# Substitutions in a nanobody against a PqqD family peptide chaperone

The target was an HPr-rel-A system PqqD family peptide chaperone from Zoogloeaceae, possibly a single domain of the protein.

Target sequence: MNGPSAPQPHLLEAVWEDGAALYDRRSGDTHLLDTFTLAVLHAARAVGADPAAIHARLADSGNPQEYELSRIESALDQLMAAHLL

Starting nanobody (VHH): QVQLVETGGGLVQAGGSLRLSCVASGGTSSILIMGWFRQAPGKERDFVAGIFLSIGSTYYQDSVKGRFTISRDNAKNTVYLQMNSLKPEDTAVYYCKATLSGSGGLSKGEDVWGRGTLVTVSS

Structure prediction before any mutation:
Amino acid sequence: MNGPSAPQPHLLEAVWEDGAALYDRRSGDTHLLDTFTLAVLHAARAVGADPAAIHARLADSGNPQEYELSRIESALDQLMAAHLL
Amino acid sequence: QVQLVETGGGLVQAGGSLRLSCVASGGTSSILIMGWFRQAPGKERDFVAGIFLSIGSTYYQDSVKGRFTISRDNAKNTVYLQMNSLKPEDTAVYYCKATLSGSGGLSKGEDVWGRGTLVTVSS
């Protein structure tokens, strides 16, 4: 089931021009994301961890070639492995 | 390589103030984020405040917002935690943390911790 995910209140997000940091208040870990991976994370929170739905959302809001399906799939795999989704 | 040294802890009466300092040395150009954490006896280490060194954006745990202020002096590789209106529940060992740059699209930042400085707030 790839619906929107619940909020993760233990994660603090700081965003800058070239990337983002997600600080996990429970573990003390800091995750560093480039702008592409951050965009995938935010899209997945909104529409679920479905590569096609994420691609459609990102294509509407940006340059479609920046958001190739294979890159989205790879970013989702990494995000899920890090427990950020 | 990166080393952090905290100073400024001590005993203070409730309602009082302290300023903690964290001086970074070593390969400090790789530090992206510095912050303060605290651990009270029998509790887990918890986030207090953080600052992004390049842009100066700050973040606070809700329980300290309005009372604590994190700031930086990049020329001295130092961050400060100004703690005002201290309460007994603020008693803890305070740790400085630095998060270093990583690589790739998603990476776990390398964290460096100081040894901590004890803050005791008496009633």

The site covered target strands carrying Leu12, Ala14, Trp16, Ala21, Tyr23 and Gly28 to Leu33, along with nearby Asp34, Thr37, Gln78, Leu79 and Leu84. The binder's CDR3 ran alongside target residues 30 to 34, while CDR2 and the framework met the strand face around Ala14 and Tyr23. Numbering is sequential along each chain and follows no antibody scheme. Every structure and binding outcome here came from computation rather than experiment. The starting nanobody served as the first lead.

## 1. G105S/S107V

The G105S/S107V mutant's predicted affinity was higher than the starting design's, and it became the current lead. Both CDR3 positions kept their backbone hydrogen bonds. Ser105 added a hydrogen bond to target Gln78, and Val107 added nonpolar contact with target Leu32. Either could have helped.

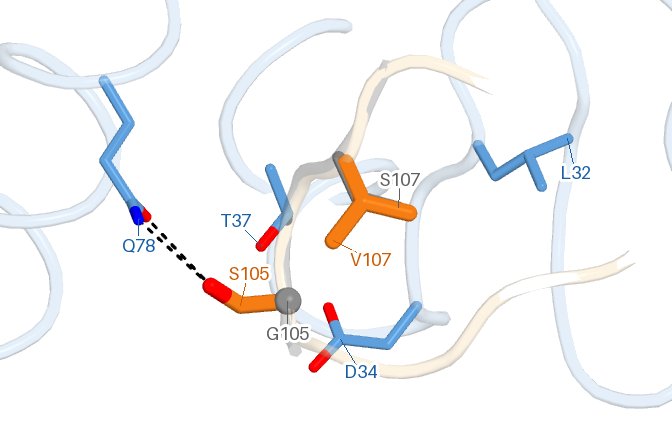
G105S/S107V beside target Leu32, Asp34, Thr37 and Gln78, with old side chains gray, new ones orange and target residues blue. These views use one predicted model apiece and draw its polar contacts as dashes; the text goes by what most predictions agree on, which may be fewer bonds.

## 2. G104K/S105M

Carrying G104K/S105M, the binder was predicted to be far weaker than the current lead. No reliable pose emerged. Gly104 had only grazed target Asp34, while Ser105 had bonded to Asp34, Thr37 and Gln78. Long side chains may have crowded this stretch of CDR3.

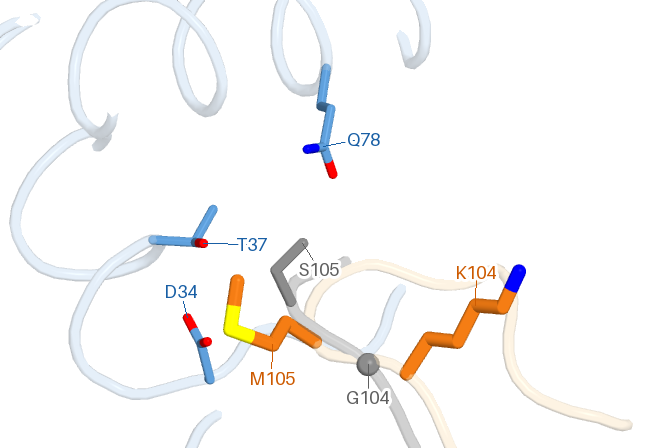
G104K/S105M with target Asp34, Thr37 and Gln78.

## 3. S101F/V107A

The S101F/V107A form was expected to grip the target much less tightly, and its placement was uncertain. In CDR3, Ser101 had brushed target Leu32 and Val107 had rested against it. Added bulk at one position or lost bulk at the other could have been responsible.

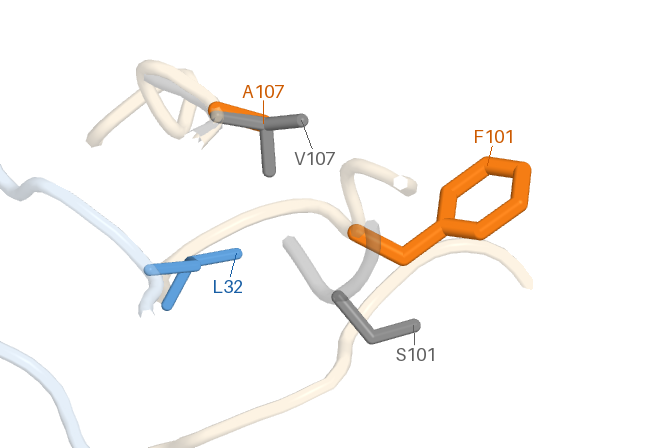
S101F/V107A with target Leu32.

## 4. L32I/Y59W

Under L32I/Y59W, the modelled interface stayed about as strong, and the lead was unchanged. Binder residue 32, in CDR1, traded target Trp16 for target Leu32. In CDR2, Trp59 touched target Ala14 as tyrosine had, so the larger ring found no new partner.

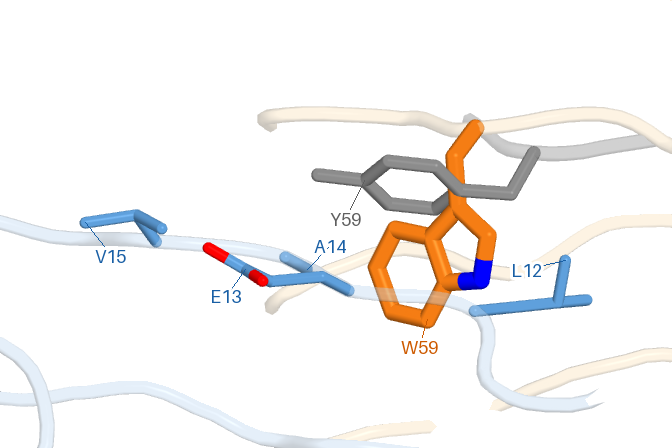
Y59W with target Leu12, Glu13, Ala14 and Val15.

## 5. S57A/V107S

With S57A/V107S, the binder underperformed the current lead in predicted binding. CDR2 position 57 had no lasting target contact in either form. Ser107 kept the backbone bond to target Leu32 but lost valine's packing there, the likelier cause.

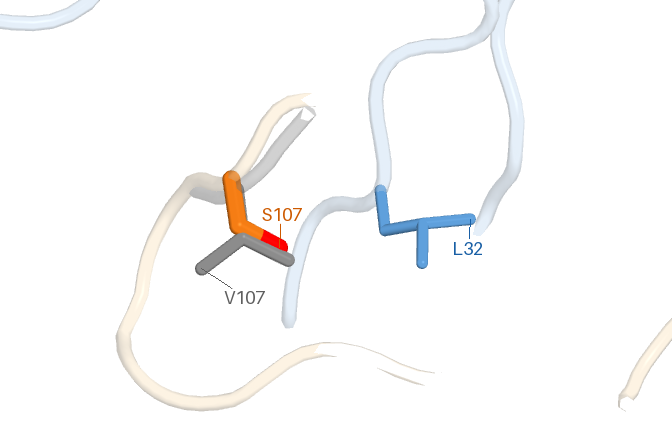
V107S with target Leu32.

## 6. F52S/L100D

Introduced into the current lead, F52S/L100D greatly loosened predicted binding and left no dependable pose. The mutant removed a CDR2 ring that had contacted target Trp16 and put a charge where CDR3 Leu100 had skimmed target Leu32. Both changes plausibly suited these nonpolar partners poorly.

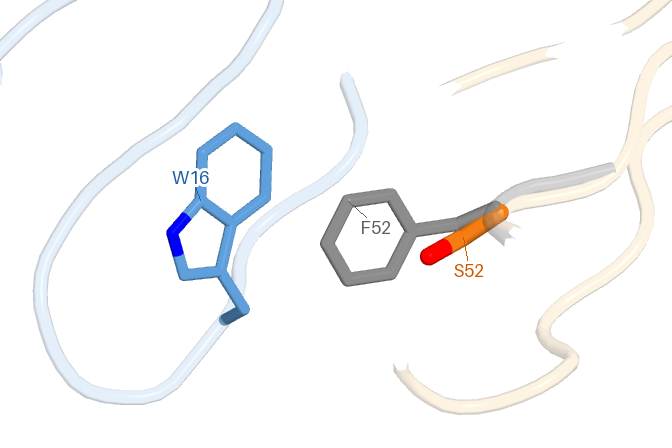
F52S with target Trp16, the mutant superimposed on the earlier design's pose.

## 7. L100F/G104I

The L100F/G104I mutant's computed affinity was far lower, with no well-defined pose. The original residues had only glancing contact with target Leu32 and Asp34, which did not explain the drop. The CDR3 conformation may have depended on glycine's flexibility.

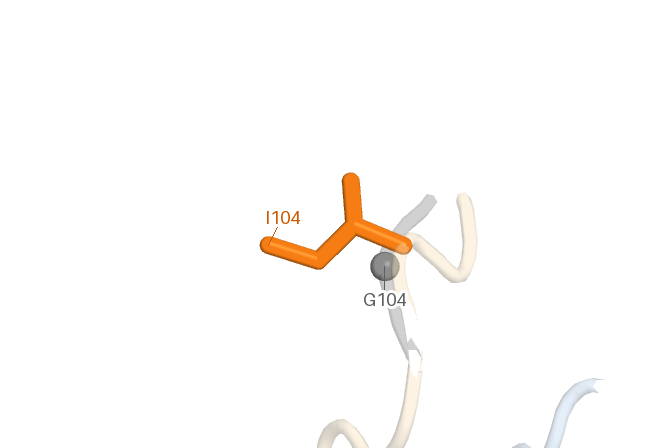
G104I, with no target residue near enough to be drawn.

## 8. S105R/L106I

Carrying S105R/L106I, the binder was expected to be much weaker and could not be placed reliably. Leu106 had nestled among target Leu33, Gln78, Leu79 and Leu84. Isoleucine branches closer to the backbone and may have fitted badly, or arginine may have disrupted the neighboring hydrogen bonds made by Ser105.

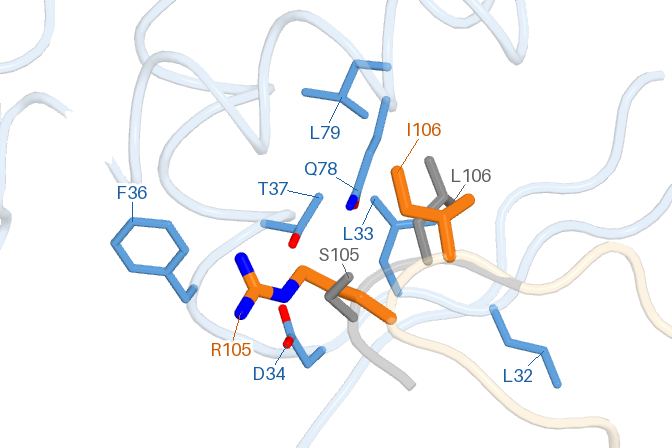
S105R/L106I with target Leu33, Asp34, Thr37, Gln78 and Leu79.

## 9. S54K/Y59F

The S54K/Y59F form was predicted to grip more tightly and became the current lead. In CDR2, Lys54 reached target Trp16, where serine had made no stable contact. Phe59 shifted from target Ala14 to Leu12 and Tyr23, perhaps because losing the hydroxyl suited that nonpolar patch. Binder Ile55 picked up Ala14, while framework Phe47 gave up Leu12.

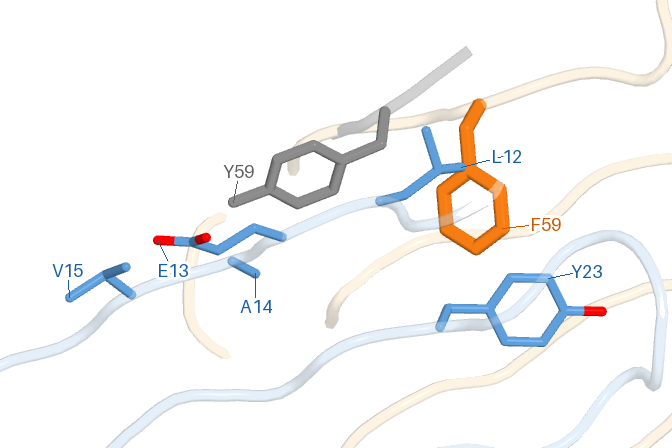
Y59F with target Leu12, Ala14 and Tyr23.

## 10. K54A/S105G

Under K54A/S105G, the computed interface weakened. Ala54 no longer reached target Trp16, and Gly105 kept its backbone bonds but lost the bond to target Gln78. Binder Phe59 also slipped from target Leu12 toward Ala14, so the cost could not be assigned to one change.

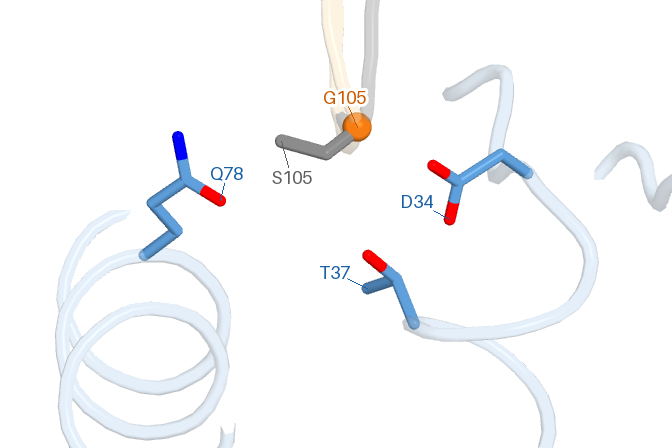
S105G with target Asp34, Thr37 and Gln78.

## 11. I33W/L106M

With I33W/L106M, predicted binding fell far short of the current lead's. Met106 retained leucine's partners and added target Thr37, and binder Lys54 gained a salt bridge to target Asp18. However, CDR1 residue 33 moved from target Thr30 to Tyr23, which binder Phe59 lost. The bulky tryptophan may have displaced Phe59, though the contacts hardly explained so large a decline.

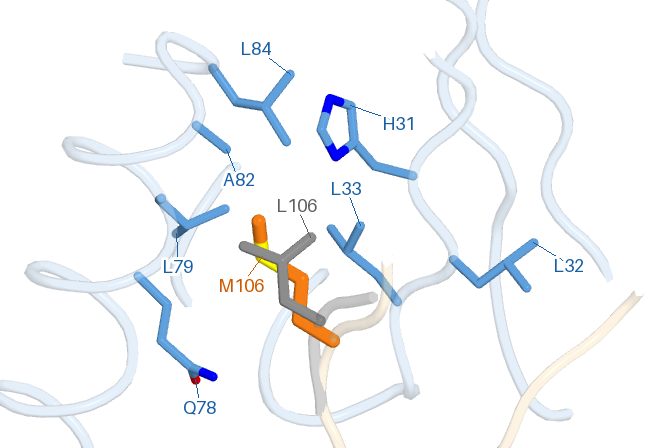
L106M with target Leu33, Gln78, Leu79 and Leu84.

## 12. F59Y/V107S

Built into the current lead, F59Y/V107S loosened modelled binding. Tyr59 left target Leu12 and Tyr23 for Ala14, and Ser107 again lost side-chain contact with target Leu32. Both reversions introduced a hydroxyl at the expense of nonpolar packing.

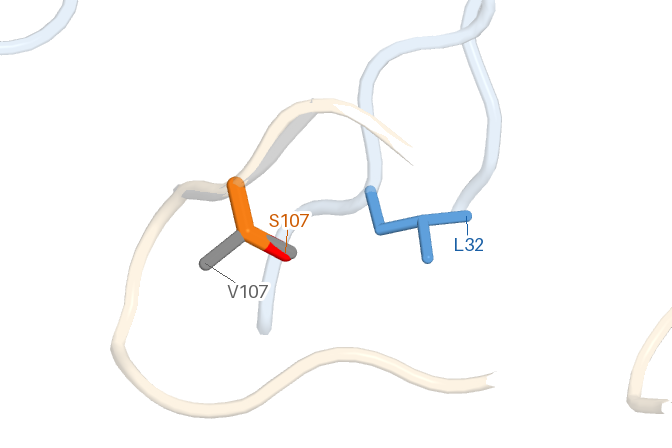
V107S with target Leu32.

## 13. L32A/F59Y

The L32A/F59Y mutant's predicted affinity was lower than the current lead's. Binder Leu32 had touched target Trp16 and Leu32, but alanine held neither. Tyr59 again settled on target Ala14, and binder Phe52 exchanged Ala14 and Ala21 for Trp16. A hydrogen bond gained between binder Lys97 and target Thr30 apparently did not compensate.

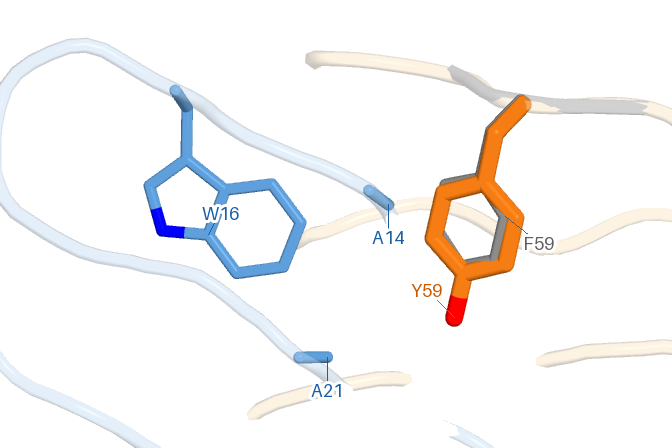
F59Y with target Ala14, Trp16 and Ala21, the old binder superimposed on the new pose.

## 14. I55L/V107F

Carrying I55L/V107F, the binder was modelled as weaker. Phe107 kept both of valine's interactions with target Leu32. Residue 55 moved from target Ala14 to Trp16, while binder Lys54 lost Trp16 and Phe59 lost target Leu12. This CDR2 rearrangement may have been the cost, although the larger ring at 107 could not be excluded.

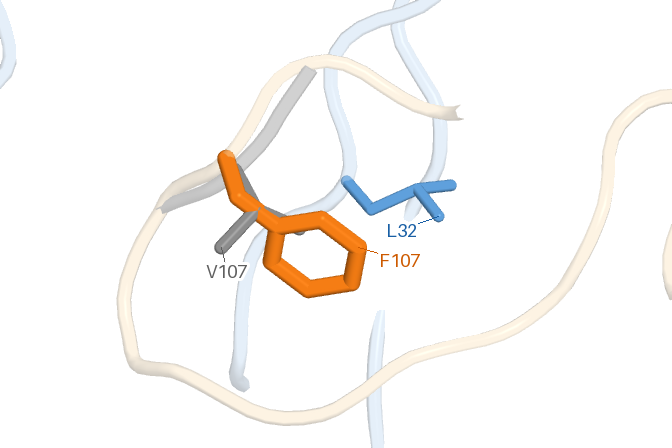
V107F with target Leu32.

## 15. F52S/S101P

The F52S/S101P form had a far looser predicted grip and no trustworthy pose. Phe52 had covered target Ala14 and Ala21, which serine was probably too small to do. Proline may also have distorted CDR3 where Ser101 had lightly touched target Leu32.

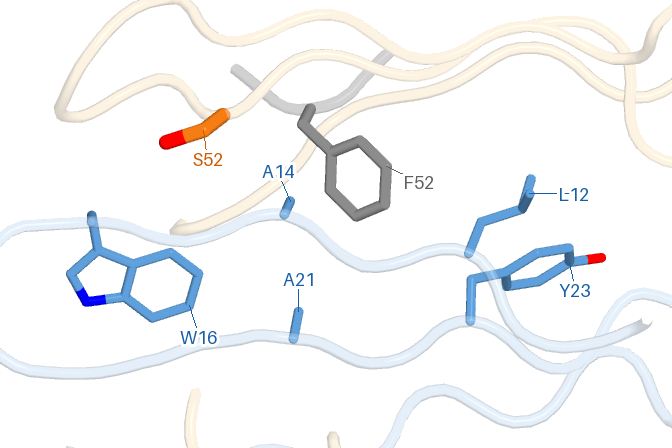
F52S with target Leu12, Ala14, Trp16, Ala21 and Tyr23.

## 16. I55T/L106V

Under I55T/L106V, the predicted interface became much weaker. Thr55 only skimmed target Ala14 and Val15. The shorter Val106 gained target Thr37 but missed Leu84. Beside it, Ser105 lost its bonds to target Thr37 and Gln78, and Val107 lost its packing with target Leu32, suggesting that leucine had helped seat the whole segment.

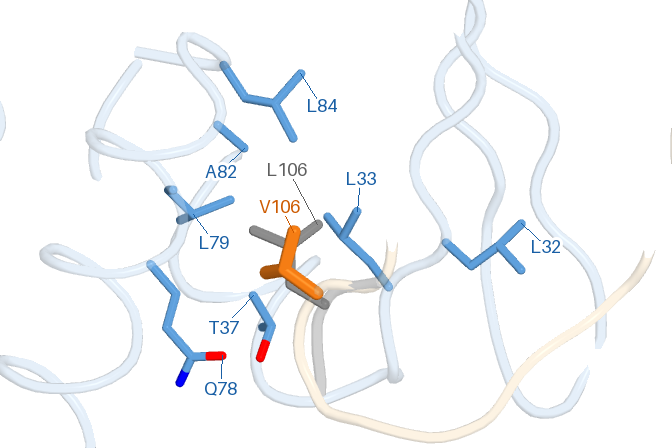
L106V with target Leu33, Thr37, Gln78, Leu79 and Leu84.

## 17. L32V/S105P

With L32V/S105P, the binder outperformed the current lead in predicted binding and replaced it. Val32 kept contact with target Leu32 but released Trp16. Pro105 retained the backbone bonds to target Asp34 and Thr37, so the lost Gln78 bond appeared dispensable. Binder Ile33 gained target Tyr23, and Phe52 gained Leu12 and Tyr23. A stiffer CDR3 or this broader packing could have explained the improvement.

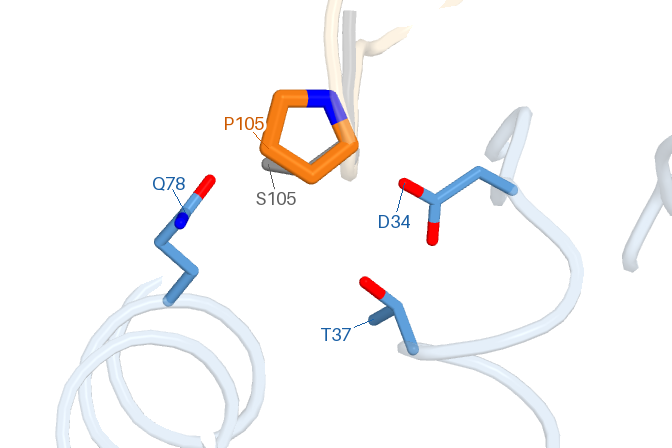
S105P with target Asp34, Thr37 and Gln78.

## What the predictions favored

Mutant 17 was the best design, carrying L32V/S54K/Y59F/G105P/S107V relative to the start. Its interface was modelled with confidence, and its predicted binding was far better than the starting nanobody's.

Final sequence: QVQLVETGGGLVQAGGSLRLSCVASGGTSSIVIMGWFRQAPGKERDFVAGIFLKIGSTFYQDSVKGRFTISRDNAKNTVYLQMNSLKPEDTAVYYCKATLSGSGPLVKGEDVWGRGTLVTVSS

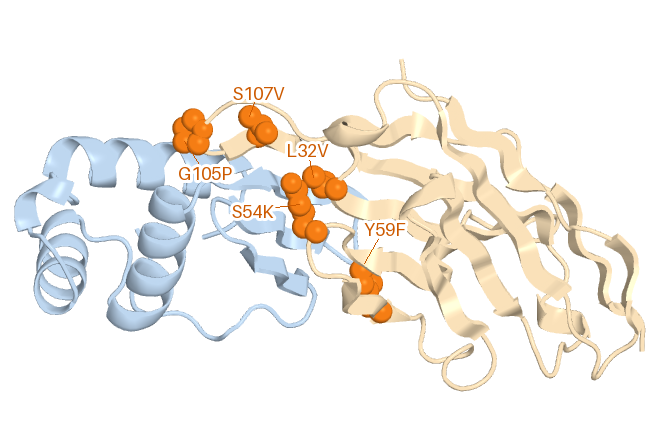
The final complex, with the target pale blue, the binder pale orange and side chains that differ from the start as orange spheres.

Substitutions always came in pairs, so preferences at single positions remained inferences. The predictions favored a CDR3 whose backbone at 105, 107 and 109 bonded to target Asp34, Leu32 and Thr30. They preferred compact proline or serine at 105, leucine at 106 in the pocket by target Leu33, Leu79 and Leu84, and valine at 107 against target Leu32. Binder Lys108's salt bridge to target Asp29 and Lys97's bond to the Gly28 backbone persisted but were never tested by substitution.

On the strand face, the models favored nonpolar coverage: Phe52 and Phe59 over target Leu12 and Tyr23, Ile55 on Ala14, and the long side chain of Lys54 against Trp16. In CDR1, midsized aliphatic residues suited positions 32 and 33.

The predictions argued against replacing Leu106, even conservatively, and against bulk at 33, 104 or 105. Mutants with small polar residues at 52, 55 or 107, alanine at 32 or 107, or changes at 100 or 101 also all had weaker predicted binding.